Side-chain changes in a minibinder against the speract receptor SRCR domain

The target was the SRCR domain of the egg peptide speract receptor from Strongylocentrotus purpuratus.

Target sequence: IRLIHGRTENEGSVEIYHATRWGGVCDWWWHMENANVTCKQLGFPGARQFYRRAYFGAHVTTFWVYKMNCLGNETRLEDCYHRPYGRPWLCNAQWAAGVECL

Starting binder sequence: GRFSLSDDQEKLIKDEFEKFVKDNGLKVDPEDIEEYVDGIANIVVNSLNGEDVEEDVDLLAKAFKQAIPGFDDDTVDRLKKLRKKLRKKLQ

The two are predicted to dock like this:
């Protein structure tokens, strides 16, 4: 995973590497537990904040997954509950999920 | 804690959306139903958790208008009523 379009390296829109391409996460069910798992996977102590509605800009145009619903104790974002990877067709750039890490 | 939906509550949302599709004469592929239902369910859950969902409703309504033939402004108004009905039923 990676963060893009943040002001610093500890924040940005979340992208997953899947099928040889980077793609975003739709912010449906996006919440603080998701952000904590994301930030810990990246090597940060945890999350300061989660963001919805493309807080870091409507720049993510390809999405891999939605309904990402972490408990908060998972080691990787991919280990959380989520709909199967595919291309969610209803989600668009206005729903890019983001984080700010501690 | 954060409000979450049971399997029965998700089924209720699905059943109500399928009825909405029928009552409004909409043509929606069965393969697409899950994503429409999940979009509505997301808004209902966020509202039940105390969030202001008006922008989310507007974005979802715009997406439905673009994706579903015949989904006009009157249908958008009926979708907004459906979302409020679902929130009331699930509280």

All structures and binding outcomes described here were computed, and none was measured.

The first variant put leucine in place of the binder's Asp38, in helix 2, which lay against target Trp28, hydrogen-bonded to Tyr66 and formed salt bridges with Lys67 and Arg83. Predicted affinity fell, and the starting design remained the baseline. Leucine still touched the aromatic rings but made none of the polar bonds, which probably explained the loss.

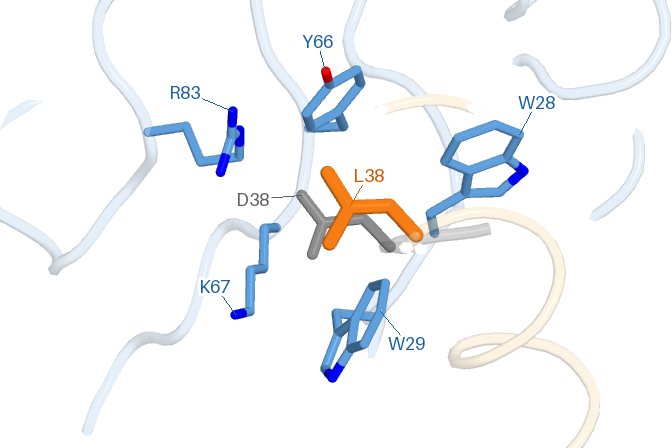
Leucine (orange) in place of Asp38 (gray), with target Trp28, Tyr66, Lys67 and Arg83 (blue). Here and below, any dashes link polar atoms that lie close in one sampled model; only those that persist from model to model count as bonds in the text.

The next variant had aspartate in place of Lys11 and alanine in place of both Glu35 and Glu55. Lys11 had no lasting target contact, Glu35 in helix 2 hydrogen-bonded to target Trp89 and Leu90, and Glu55 in helix 3 paired with target Arg53. This was predicted to be about as good a binder as the baseline, and was not kept. Both alanines gave up the polar bonds, suggesting that these were dispensable or that their loss was offset.

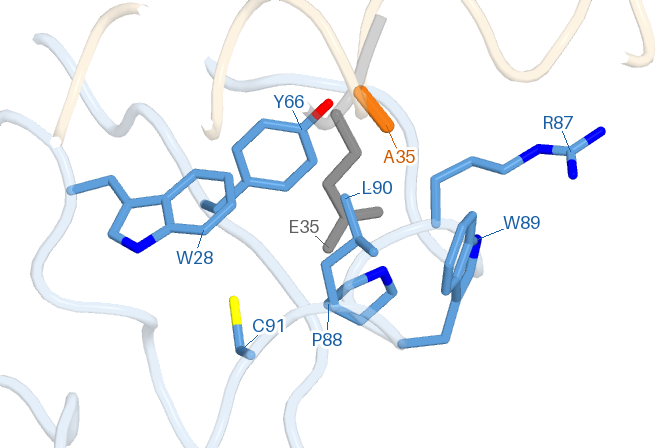
Alanine in place of Glu35, with target Trp28, Tyr66, Trp89 and Leu90.

Leucine was tried in place of Asn46, a helix 2 residue that only grazed target Arg52. The resulting binder was predicted to outbind the baseline, and replaced it. Leucine rested against Arg52, whose long side chain plausibly offered useful nonpolar surface, although the binder's Glu51 lost its salt bridge to that arginine.

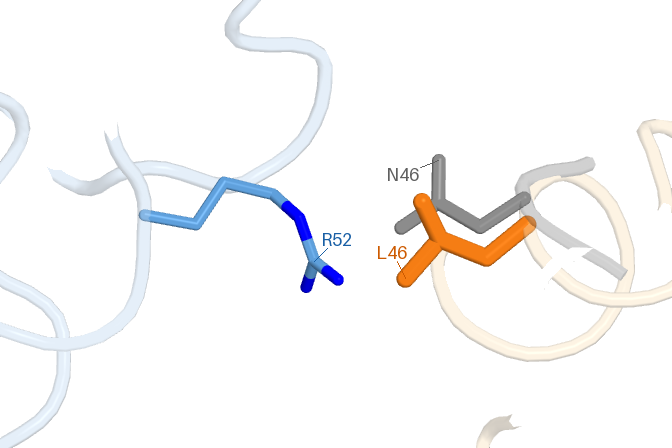
Leucine in place of Asn46, with target Arg52.

Helix 2 then received tyrosine in place of Asp32, which touched target Trp89, and leucine in place of Val45, which scarcely reached target Trp29. Modelled binding improved, and both changes were carried forward. Tyrosine lay against Trp89 and leucine against Trp29. Better coverage of the indole rings was a likely reason, though this variant did not separate the two contributions.

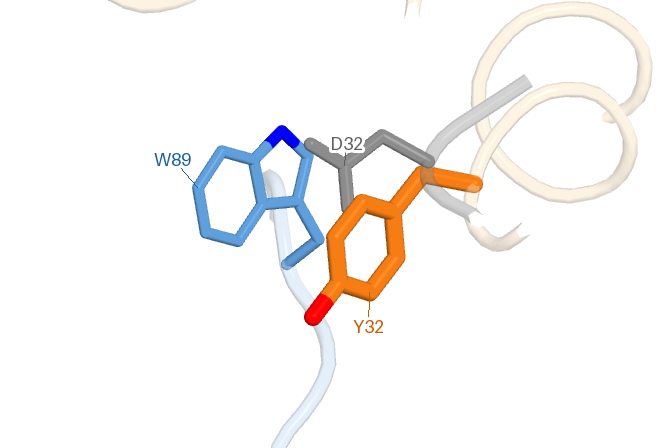
Tyrosine in place of Asp32, with target Trp89.

Tyrosine went in place of Arg2, in the binder's N-terminal loop, which by then had no persistent target contact. Predicted affinity stayed about level, and the baseline stood. The ring reached target His31 while the binder's Phe3 lost a backbone hydrogen bond to target Asn69, perhaps an even exchange.

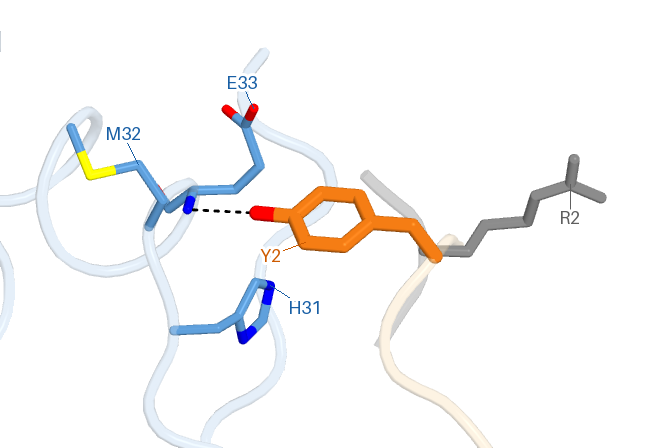
Tyrosine in place of Arg2, with target His31, Met32 and Glu33.

Another variant put leucine in place of Asn42 and tyrosine in place of Leu45. Both old residues touched target Trp29, and Asn42 also met Trp28 and hydrogen-bonded to the Trp29 backbone. It was computed to be a far worse binder than the baseline. The tryptophan contacts survived, but the hydrogen bond did not. An unsatisfied backbone group, the bulk of tyrosine, or both could have been responsible.

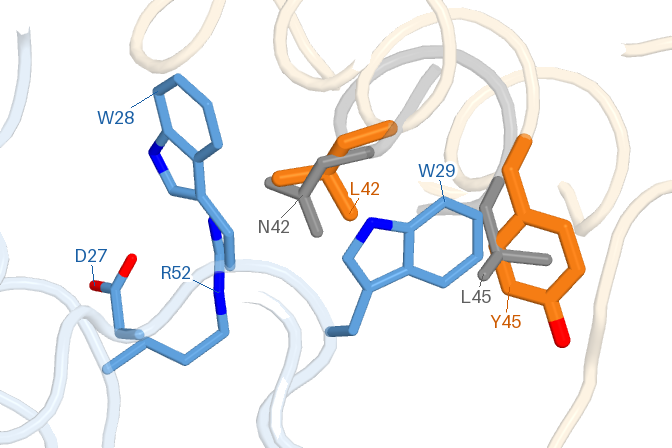
Leucine in place of Asn42 and tyrosine in place of Leu45, with target Trp28 and Trp29.

Tyrosine was put in place of Asp56, in helix 3, which formed salt bridges with target Arg52 and Arg53. This binder was predicted to fall far short of the baseline. Tyrosine hydrogen-bonded to target Asp27 and touched Arg53 and Trp95, but these contacts apparently could not replace a negative charge beside the arginines.

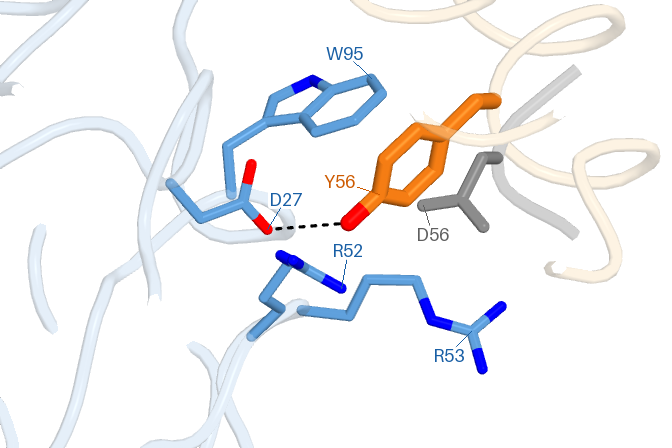
Tyrosine in place of Asp56, with target Asp27, Arg52, Arg53 and Trp95.

Lysine in place of Glu34, threonine in place of Ala41 and phenylalanine in place of Leu59 came together. In helix 2, Glu34 paired with target Arg83 and Ala41 touched target Trp29; in helix 3, Leu59 met target Arg53, Gln94 and Trp95. Predicted binding was severely impaired. The new residues kept the same neighbours, but lysine set a positive charge beside Arg83, and the binder's Asp38 lost its bridge to target Lys67. Repulsion was a plausible cause, though the added bulk at 41 and 59 may have contributed.

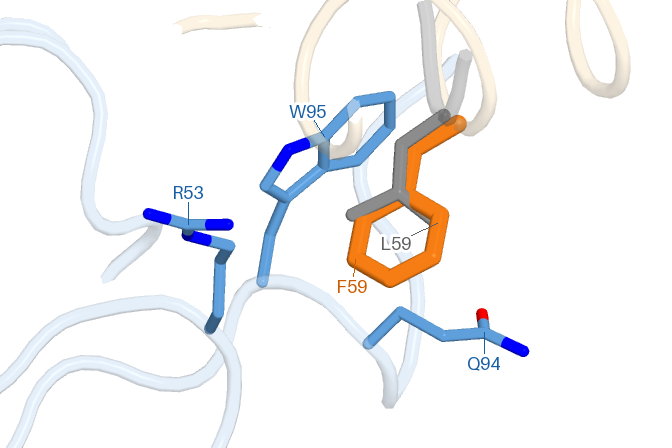
Phenylalanine in place of Leu59, with target Arg53, Gln94 and Trp95.

Tryptophan was tried in place of Asp56, the partner of target Arg52 and Arg53. The result was a large loss of predicted affinity. The indole lay against both arginines and target Asp27, while the binder's Leu46 came away from Arg52. As with tyrosine, aromatic contact seemed a poor substitute for the salt bridges.

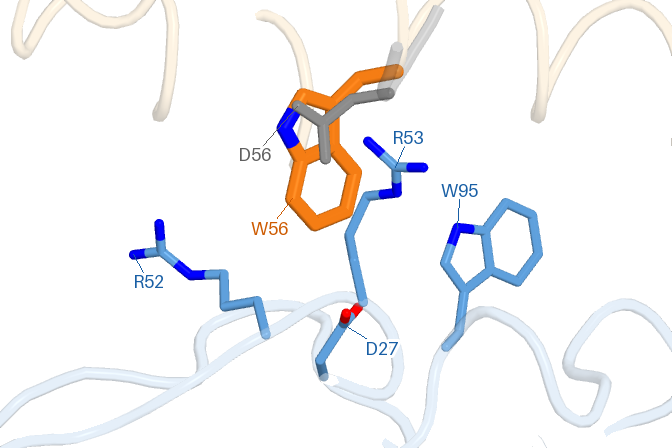
Tryptophan in place of Asp56, with target Asp27, Arg52, Arg53 and Trp95.

Alanine went in place of Leu46, which rested on target Arg52. The variant was predicted to be a much poorer binder than the baseline. Alanine hardly reached the arginine, and the return of the binder's Glu51 salt bridge did not compensate. Together with the earlier asparagine, this suggested that position 46 needed nonpolar reach.

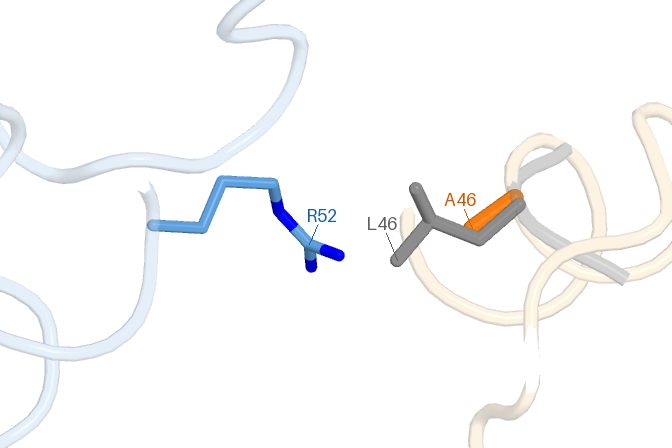
Alanine in place of Leu46, with target Arg52.

Phenylalanine in place of Asp38 was combined with glycine in place of Leu60. Asp38 bonded to target Tyr66, Lys67 and Arg83, while Leu60 in helix 3 touched target Trp28 and Trp95. In the model, this binder greatly underperformed the baseline. Phenylalanine lay among the target's aromatic rings without the polar bonds, and glycine only brushed Trp95. Either loss could have mattered, as could glycine's tendency to destabilize helices.

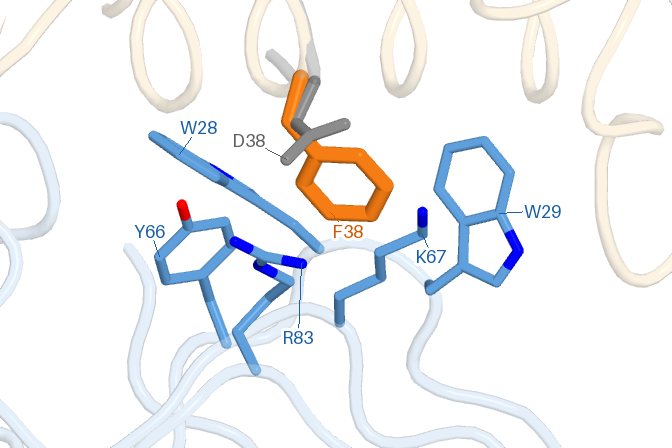
Phenylalanine in place of Asp38, with target Trp28, Trp29, Tyr66, Lys67 and Arg83.

The next variant had asparagine in place of Ser4 and valine in place of both Glu35 and Ile40. Ser4, in the N-terminal loop, grazed target Trp29 and Asn69, and Ile40 had no lasting target contact. Glu35 touched target Trp28, Tyr66 and Pro88 and hydrogen-bonded to the backbone of Trp89 and Leu90. Computed binding improved, and all three changes entered the baseline. Val35 sat against target Trp28, Tyr66 and Trp89, the other two positions gained no contacts, and the binder's Leu5 now met target Trp29. A compact nonpolar residue may have suited the aromatic surroundings of position 35, but no single change could be credited.

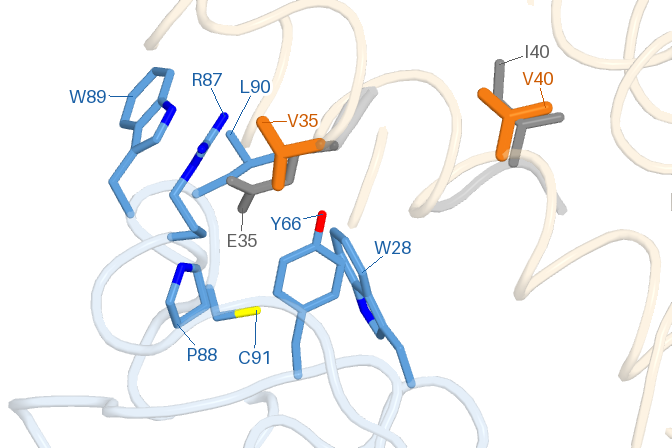
Valine in place of Glu35 and of Ile40, with target Trp28, Tyr66, Trp89 and Leu90.

Valine was then put back in place of Leu45, which lay on target Trp29. Predicted affinity dropped, so leucine stayed. The shorter side chain no longer held contact with the target, supporting the inference that leucine's reach to Trp29 mattered in its own right.

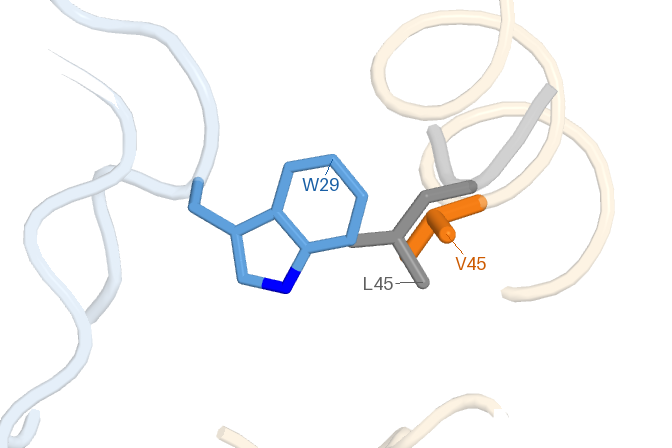
Valine in place of Leu45, with target Trp29.

Isoleucine went in place of both Phe3 and Tyr36. The loop residue Phe3 touched target Trp29 and His31 and bonded through its backbone to Asn69, while Tyr36 in helix 2 met target Leu90. This was modelled as a far weaker binder than the baseline. The isoleucines kept those contacts and the loop gained hydrogen bonds, although the binder's Leu5 and Ala63 parted from target Trp29 and Leu90, respectively. The contacts did not readily explain so large a loss.

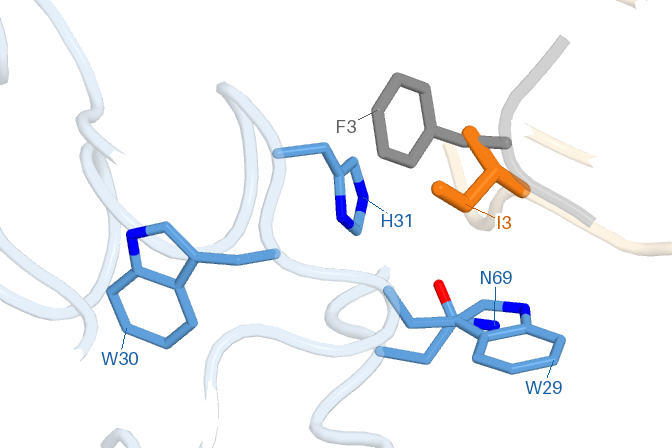
Isoleucine in place of Phe3, with target Trp29, His31 and Asn69.

Tyrosine was tried in place of Leu12, a helix 1 residue with no regular target contact. The binder was predicted to roughly match the baseline, which was retained. Tyrosine also stayed clear of the target, presumably the reason it made little difference.

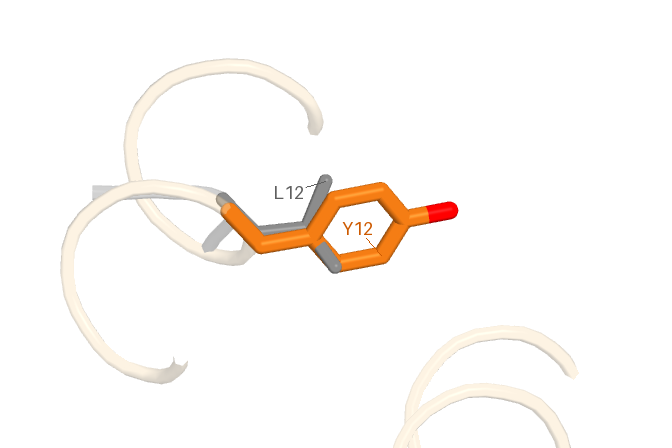
Tyrosine in place of Leu12, with no target residue near enough to be drawn.

Arginine in place of Glu34, alanine in place of Tyr36 and tyrosine in place of Leu59 were combined. On the target side, the glutamate paired with Arg83, the old tyrosine touched Leu90, and the leucine met Gln94 and Trp95. Predicted binding was greatly weakened. Tyr59 added a hydrogen bond to Gln94, but Ala36 made only glancing contact and Arg34 faced a like charge. Repulsion from Arg83 was again a plausible cause, though not an isolated one.

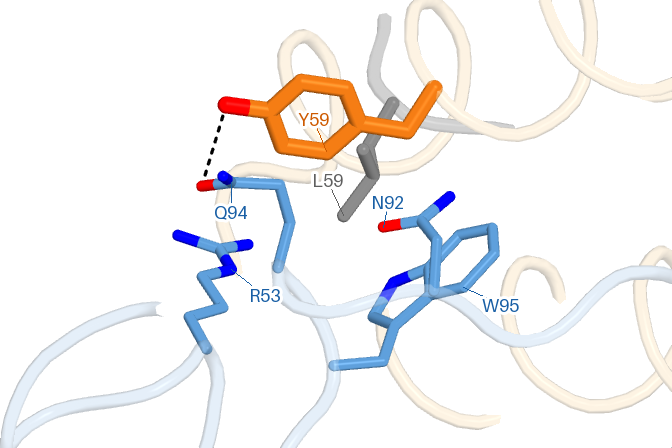
Tyrosine in place of Leu59, with target Arg53, Gln94 and Trp95.

Isoleucine in place of Tyr36 was next paired with valine in place of Ala67, in helix 3. Tyr36 rested on target Leu90, which Ala67 only skimmed. Predicted affinity declined. Valine now met Leu90 while isoleucine scarcely did, so the new contact may have failed to make up for the missing ring.

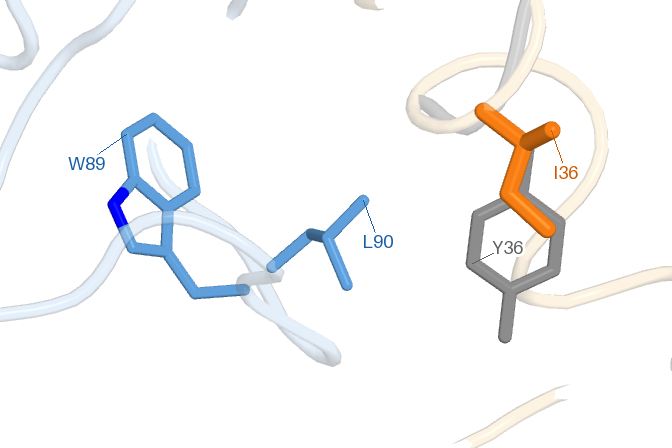
Isoleucine in place of Tyr36, with target Trp89 and Leu90.

Leucine went in place of Val35, which touched target Trp28, Tyr66 and Trp89. The variant was predicted to be a worse binder than the baseline. Leucine kept those neighbours and added target Pro88 and Leu90, so lost contact was not the explanation. The more compact valine may simply have fitted with less strain.

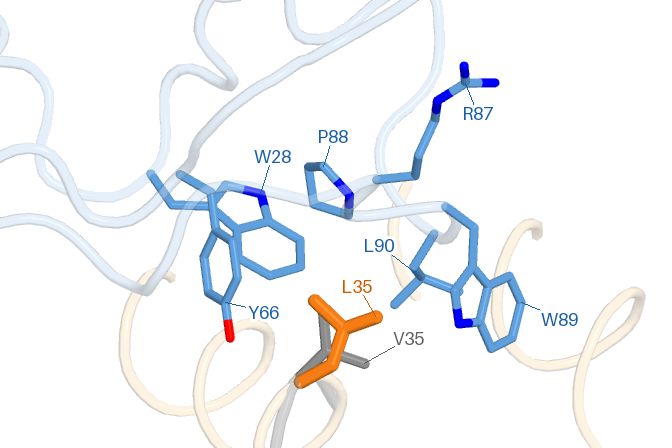
Leucine in place of Val35, with target Trp28, Tyr66, Pro88, Trp89 and Leu90.

Tyrosine in place of Arg2 was combined with lysine in place of Asp77, in helix 4; neither old residue had a stable target contact. Modelled binding was essentially preserved, and the changes were not adopted. Neither new residue engaged the target, consistent with both positions being peripheral.

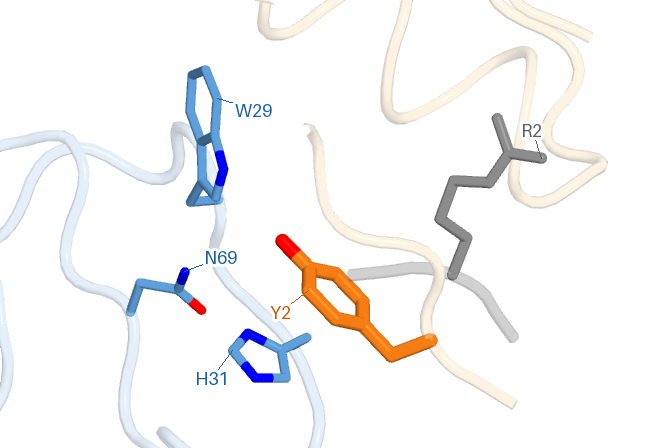
Tyrosine in place of Arg2, with target Trp29, His31 and Asn69.

The best design overall carried asparagine in place of Ser4, tyrosine in place of Asp32, valine in place of Glu35 and Ile40, and leucine in place of Val45 and Asn46. It was predicted to bind far better than the starting design, and its interface was modelled with confidence.

Final binder sequence: GRFNLSDDQEKLIKDEFEKFVKDNGLKVDPEYIEVYVDGVANIVLLSLNGEDVEEDVDLLAKAFKQAIPGFDDDTVDRLKKLRKKLRKKLQ

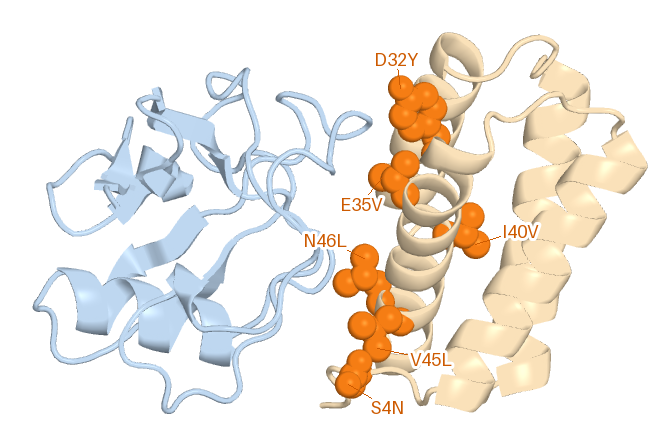
The whole final complex, with the target in pale blue, the binder in pale orange and the side chains that differ from the start as orange spheres.

The predictions favored a binder whose helices 2 and 3 met the target's basic loop residues with acids: Asp38 for target Lys67 and Arg83, Asp56 for target Arg52 and Arg53 and, less certainly, Glu34 for target Arg83. Around these they favored nonpolar side chains of the appropriate length, with leucine at 45 reaching target Trp29, leucine at 46 lying on target Arg52, and valine rather than leucine at 35 among target Trp28, Tyr66 and Trp89. The binder's Phe3, Tyr32, Tyr36, Leu59 and Leu60 covered further tryptophan and leucine surface, and its Asn42 bonded to the target backbone, though these positions were only ever changed alongside others. The predictions argued against trading the aspartates at 38 and 56 for hydrophobic or aromatic bulk, against shortening the leucines at 45 and 46 and, on the evidence of combined changes, against a positive charge at 34 or removal of the ring at 36.